The target is the flagellar protein FliS from an unclassified Nitratiruptor.

Target sequence: MSPYNVYEKNMTQIESKEDLLLATFDELLSKLNMAKIAITEGLIEAKIKELDKAILGLEVLRTSLDFEKGGEIAKNLDAIYAFCIDEIIKANATNKIEYINNAVEVLKPIAQGFKESLKNPIASAS

Starting binder: DDDDEDESRKRARKLLKKLVKAFAEEFGDEFEDELEELDEAEKKGDNDFESAITEILIKIFKKKKDFIAKQKGPDDDNPFKILFEFFFAV

Here is the predicted structure of the unmutated complex.
């Protein structure tokens, strides 16, 4: 399955840009986790495929940034995405999962923060 | 070498702190206590830092969403519109 097919399937079920961004973060984190498993099991071809998909997702996130309206926040997000790509390249070259963990360390709090900001507190009470 | 792994983890934390500070700057000193707690958590260990950074990002994103909602015009029923401009091209 190509990375575009995975993203396309999720995107056709999404009705808003908020949900699109959440799905992009979820798929990115999923690909990184699959790459860690592939490394642990010695599955080199699977590792490469999952890491390539992760890089594609990060490139989409970078090209989606609005630097005029986002200013310093957008610049810092771009630096974060670039750092993650560098760590993924190191993981691919070395088979060390700690580089993947470094990328997850920056991405996971951002994704969780955005996800939680979309929840309505009143909905959980009813 | 251990230096490479330590440098990457330090860079990851620096990047997250810069992002949080950029967001917090929009709200004056409202998040100074949280920023101080983040610095203390970093000194204590990886799990404390990860929890602290996640909590402050949740609070900041909620604050930014609410701020954008108060600034909206008549056709801004979606308070996340400006927030998405940080993540997607218009």
């Amino acid at each position: 399955m190509s990375p575009y097919n995975v993203y396309e399937k999720n995107m056709t079920q999404i009705e808003s840009k908020e949900d699109l961004l959440l799905a992009t973060f979820d798929e990115l984190l999923s690909k990184l986790n699959m790459a860690k498993i592939a490394i642990t099991e010695g599955l080199i071809e699977a590792k490469i495929k999952e890491l390539d998909k992760a890089i594609l997702g990060l490139e989409v996130l970078r090209t989606s940034l609005d630097f005029e309206k986002g200013g310093e926040i957008a610049k810092n997000l771009d630096a974060i995405y670039a750092f993650c790509i560098d760590e993924i390249i190191k993981a691919n070259a070395t088979n060390k999962i700690e580089y993947i963990n470094n990328a997850v360390e920056v991405l996971k709090p951002i994704a969780q923060g955005f996800k939680e900001s979309l929840k309505n507190p009143i909905a959980s009470a009813s | 070498d251990d230096d490479d792994e330590d440098e990457s983890r330090k860079r990851a934390r620096k990047l997250l702190k810069k992002l949080v500070k950029a967001f917090a700057e929009e709200f004056g000193d409202e998040f100074e206590d949280e920023l101080e707690e983040l610095d203390e958590a970093e000194k204590k260990g990886d799990n404390d830092f990860e929890s602290a950074i996640t909590e402050i990002l949740i609070k900041i994103f909620k604050k930014k969403k609410d701020f954008i909602a108060k600034q909206k015009g008549p056709d801004d029923d979606n308070p996340f519109k400006i927030l998405f401009e940080f993540f997607f091209a218009v």

Every structure and binding effect described here is a computational prediction, not a measurement.

What do the binder mutations I53A, K81R and E85G do to predicted binding? They improve it, and this variant becomes the template, the best design so far. A53 only grazes the target's P109, where isoleucine packed. G85 drops faint contacts with target D66 and K69, and position 81 has no steady partner either way. The gain may be indirect: binder L16 now reaches P109, and S8 hydrogen-bonds to target K90.

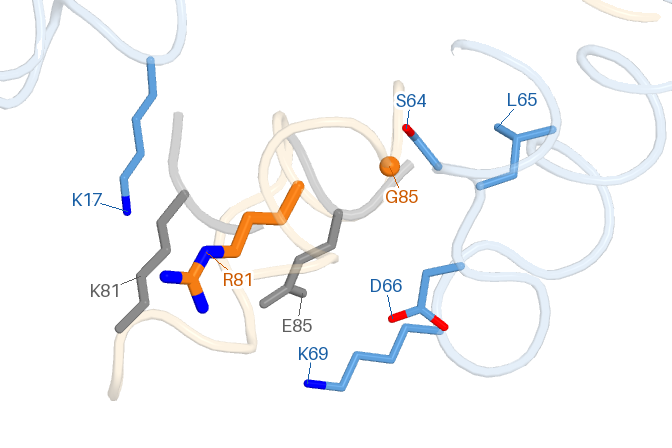
E85G and K81R near target K17, D66 and K69, with old side chains gray, new ones orange and target residues blue. These views use one predicted model apiece and draw its polar contacts as dashes; some don't hold up in repeat predictions, and the text doesn't count them.

What do A12Q, R13E and F84M do to the modelled interaction? They loosen it drastically, leaving no reliable pose. In the template, A12 rests on target F83, F84 on target L21 and F114, and R13 forms a salt bridge with target E105. Reversing that charge plausibly turns attraction into repulsion, though all three mutations are suspects.

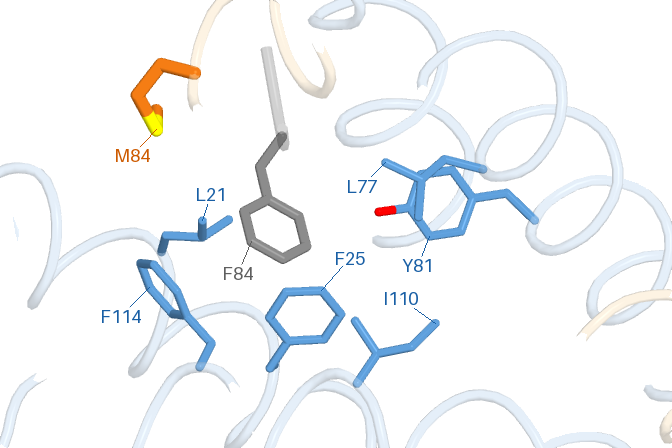
F84M, laid onto the earlier design's pose, with target L21, F25 and F114.

Is a variant with E5Q, L16F and E50Q predicted to be better, worse or tied? Far worse. Q5 gives up a salt bridge to target K96, while Q50 stays on target P109. F16 meets the same target residues as leucine did, V106, P109 and I110, but the binder shifts, perhaps because the ring is too bulky for that patch.

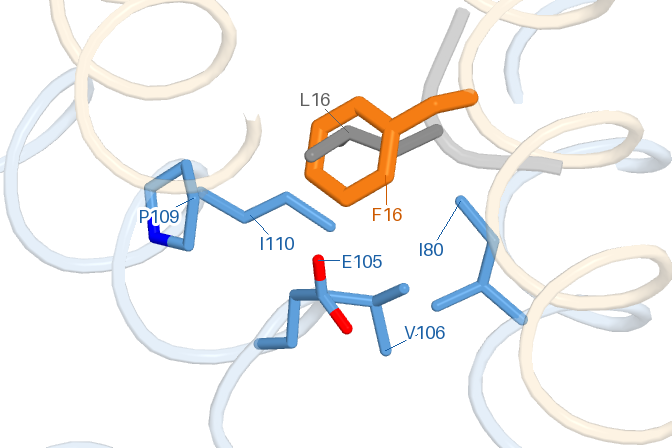
L16F against target V106, P109 and I110.

What is the computed effect of D4Y, E5L and F87M on binding? Neutral, so the template stays. Y4 and L5 both lie against target Y99, and the flexible M87 reaches beyond target L21 to F25 and L77. This added packing may offset the loss of polar links to target K96 and K90.

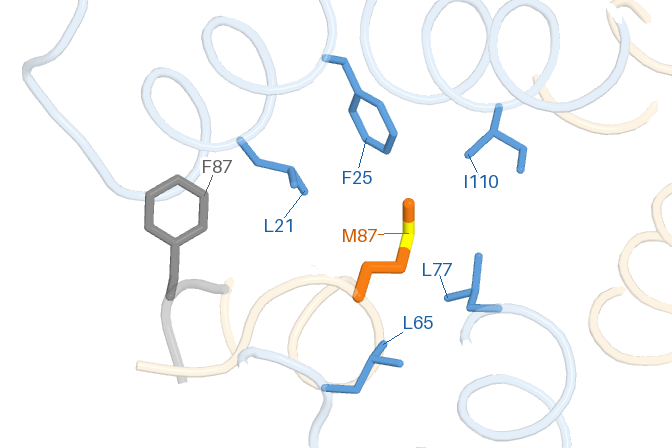
F87M with target L21, F25 and L77, the old binder laid onto the new pose.

How is the interaction expected to respond to K18H, K62R and F84A? It holds about steady. H18 scarcely reaches target N76, and A84 surrenders most of the ring's contact with target L21 and F114. Possibly in compensation, R62 hydrogen-bonds to the backbone of target E116, and binder L83 takes over at F114.

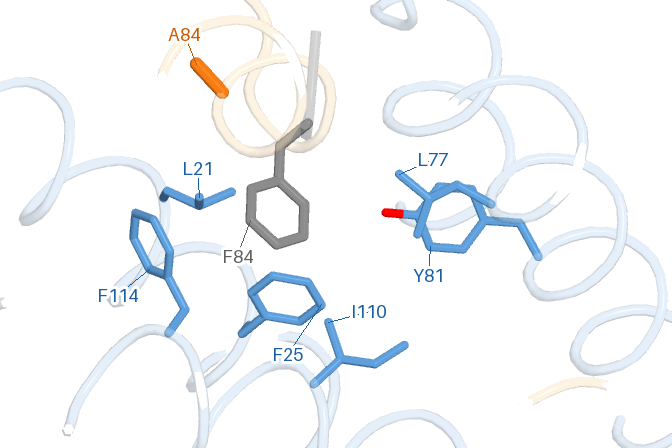
F84A with target L21, L77 and F114.

Where does the prediction put L19F, L57M and L83R: ahead, behind or level? Level, in a shifted pose. F19 keeps leucine's partners and adds target I73, while M57 lets go of target I110. R83 trades nonpolar contact with I73 for a salt bridge to target E18. The exchanges seem to cancel.

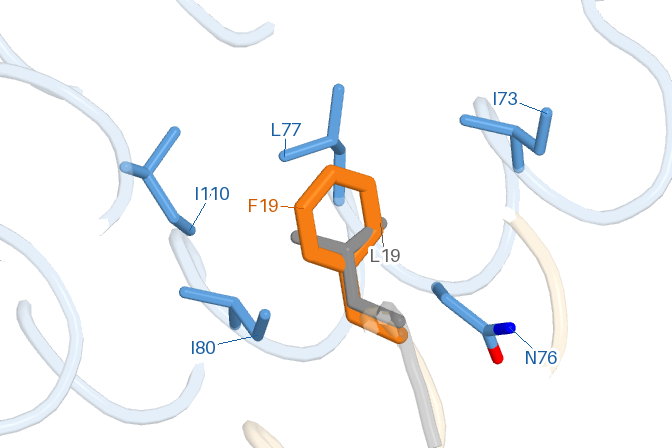
L19F among target I73, N76, L77, I80 and I110.

What effect do A12G, A22D and V90N have on predicted binding? A positive one, and all three join the template. A22 only brushed target N76, whereas aspartate hydrogen-bonds to it, despite the like charge of target E72 nearby. G12 largely leaves target F83, binder L15 gains target A79, and position 90 still has no steady contact. The new hydrogen bond is a plausible cause, but this trial does not isolate it.

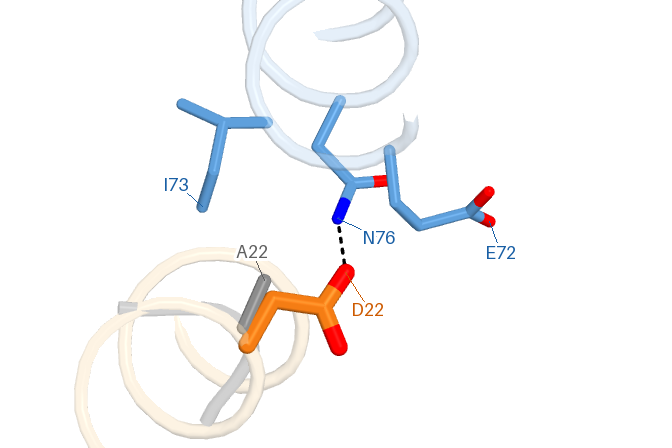
A22D beside target E72, I73 and N76.

What happens to the computed interaction with R9H, L16W and F87Y? It loosens greatly. H9 hydrogen-bonds to target E105 and W16 to the backbone of target V106, yet Y87 abandons target L20, L21 and T24 for S64. Both aromatic replacements of binder L16 have now accompanied large losses, suggesting that this site suits a smaller side chain.

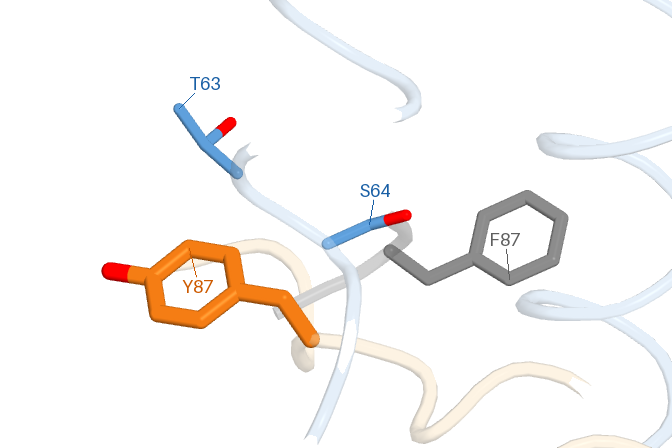
F87Y with target T63 and S64, the old binder laid onto the new pose.

Better, worse or a tie for D4S, E5P and F86V? A predicted tie. Position 4 still just skims target Y99. P5 loses target K96 but keeps E98, Y99 and a backbone hydrogen bond to N102; proline is often tolerated near the start of a helix. V86 gives up target V60, a loss perhaps balanced by a new salt bridge from binder R9 to target E105.

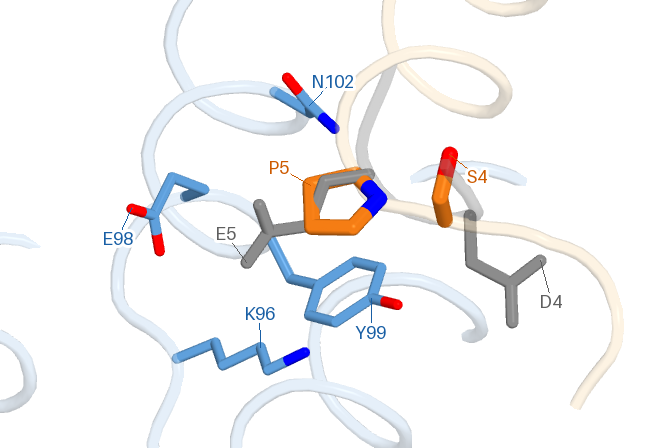
E5P and D4S near target K96, E98, Y99 and N102.

What is the modelled effect of S8F, E50Y and T54N on binding? Negative, and strongly so. Serine's hydroxyl hydrogen-bonded to target E87 and K90, while F8 sets a nonpolar ring against those charges. Y50 loses target P109, N54 loses target Q112, and binder R13's salt bridge to target E105 breaks. The missing polar bonds probably contribute, though the blame cannot be divided.

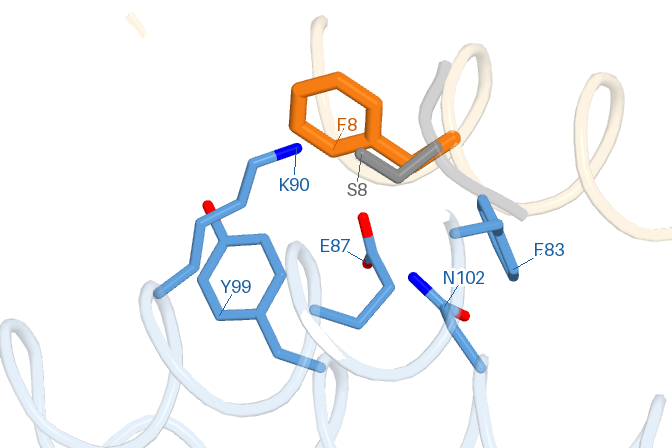
S8F among target F83, E87, K90 and Y99.

What do E5P, F80A and F87L do to the predicted interaction? Nothing notable, although the pose moves. P5 again loses target K96, A80 leaves target F114, and L87 leaves target L20, L21 and T24. Either these rings matter little, or new backbone hydrogen bonds from binder D2 and D3 to target K90 and Y99 make up for them.

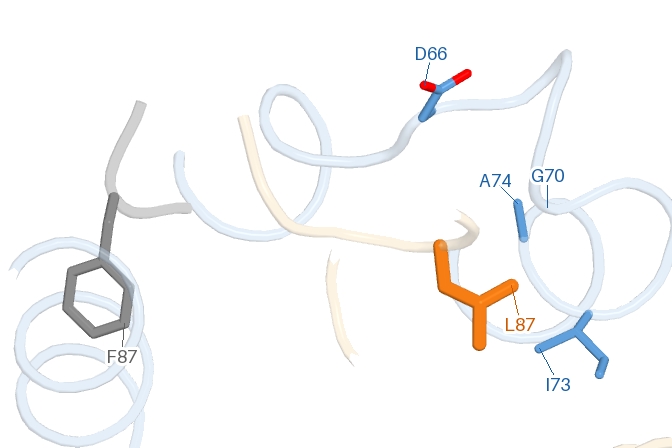
F87L with target D66, G70 and I73, the old binder laid onto the new pose.

How does a variant with I82Y, F84Y and F88E compare with the template? It ties in the prediction. The old side chains covered target I73, L21, F114 and K17, and none of the new ones holds a steady contact. The contacts do not explain the tie, but it suggests that the binder's fourth helix contributes little.

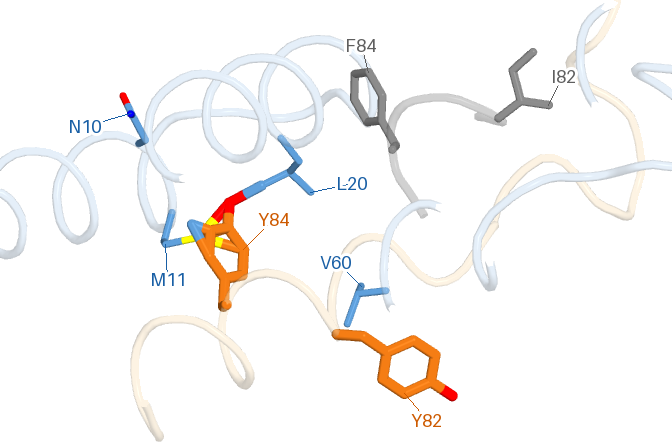
F84Y and I82Y with target N10, M11, L20 and V60, the old binder laid onto the new pose.

What is the expected effect of K18D, L83M and F84Y on binding? Neutral. D18 forfeits lysine's salt bridge to target E72 and its hydrogen bond to target N76. M83 and Y84 make only glancing contacts, where their predecessors pressed on target L77, L21 and F114. The one gain, binder K62 on target E116, seems too small to explain the result.

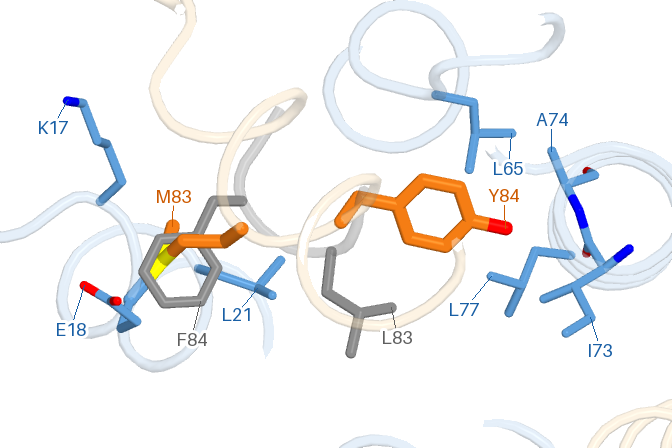
F84Y and L83M with target K17, L21 and L77, the old binder laid onto the new pose.

How does the modelled interaction fare with E5P, F84V and F86V? It holds. P5 behaves as before, V84 moves from target L21 and F114 to K17 and E18, and V86 comes off target V60. Binder R9 gains a salt bridge as binder K18 loses one. Again the fourth helix looks tolerant.

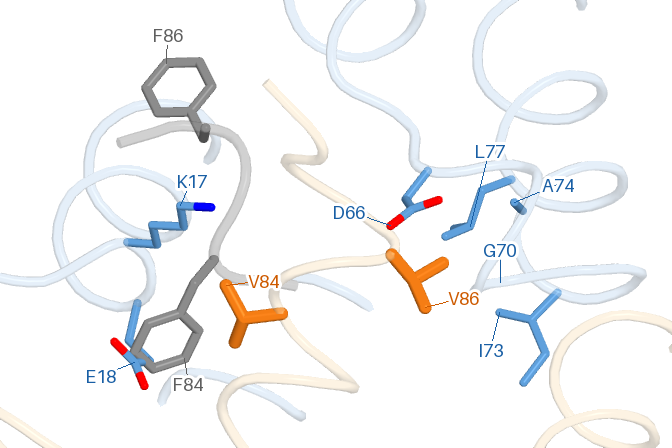
F86V and F84V with target K17, E18 and D66, the old binder laid onto the new pose.

Do L57V, F80W and I82L give a predicted win, loss or draw? A draw. The larger W80 spreads from target F114 onto S117 and L118, but the shorter V57 no longer reaches target I110, and L82 swaps target I73 for K69. Packing gained in one place may simply repay packing lost in another.

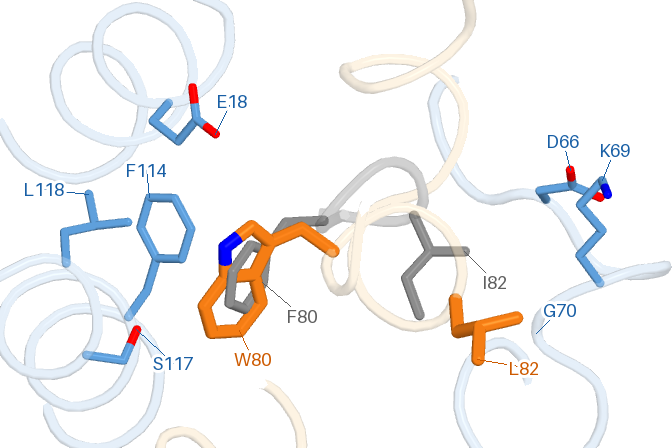
F80W and I82L with target K69, F114, S117 and L118.

What is the computed effect on binding of D1F, L15R and Q71L? Negative. F1 loses aspartate's salt bridge to target K96, and R15 brings a charge to the nonpolar target residues A79 and F83. L71 finds target F114, but the binder shifts and its K65 loses a hydrogen bond to the backbone of target S117. Either change in charge could be responsible.

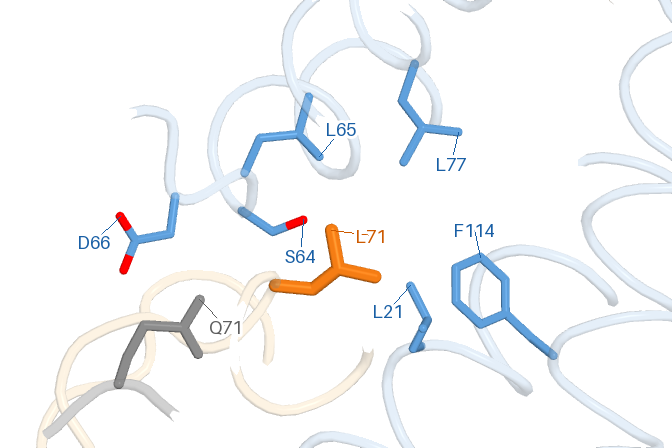
Q71L with target L21, L77 and F114, the old binder laid onto the new pose.

What do F61T, F87Y and F88I do to the predicted interaction? They leave its strength about the same, in an altered pose. T61 sits on target E116 and S117 instead of G113 and F114. Y87 and I88 merely brush target S64, giving up the stretch from K17 to T24. Since F87Y is tolerated here, suspicion for its earlier loss falls more on L16W or R9H.

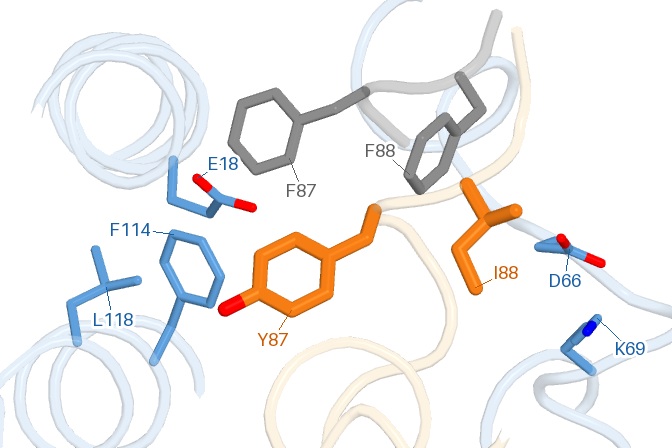
F87Y and F88I with target E18, D66 and K69, the old binder laid onto the new pose.

The best design overall comes from the seventh trial. It carries A12G, A22D, I53A, K81R, E85G and V90N, has a confidently modelled interface, and is predicted to bind better than the start.

Final binder: DDDDEDESRKRGRKLLKKLVKDFAEEFGDEFEDELEELDEAEKKGDNDFESAATEILIKIFKKKKDFIAKQKGPDDDNPFRILFGFFFAN

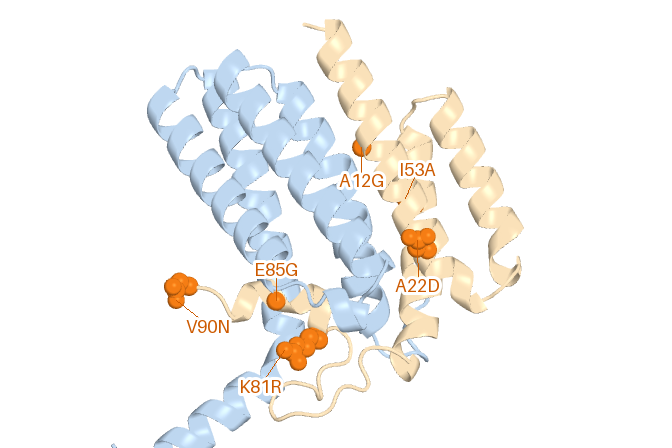
The whole final complex, with the target pale blue, the binder pale orange and side chains that differ from the start as orange spheres.

So what does FliS want from a binder? Because the mutations came in groups, the answer is an inference, but the binder's first helix appears to carry the interface. The predictions favor leucine at 16 against target V106, P109 and I110, flanked by nonpolar side chains at 15 and 19. Around them they favor polar partners: a small hydroxyl at 8 for target E87 and K90, a positive charge at 13 for target E105, and a hydrogen-bond acceptor at 22 for target N76. Small residues suit binder positions 12 and 53, while F80 and the fourth helix accept many replacements.

The predictions argue against aromatic rings at binder positions 8 and 16, a negative charge at 13 and a positive one at 15. They also suggest caution with binder D1 and E50, which were replaced only in variants expected to bind worse.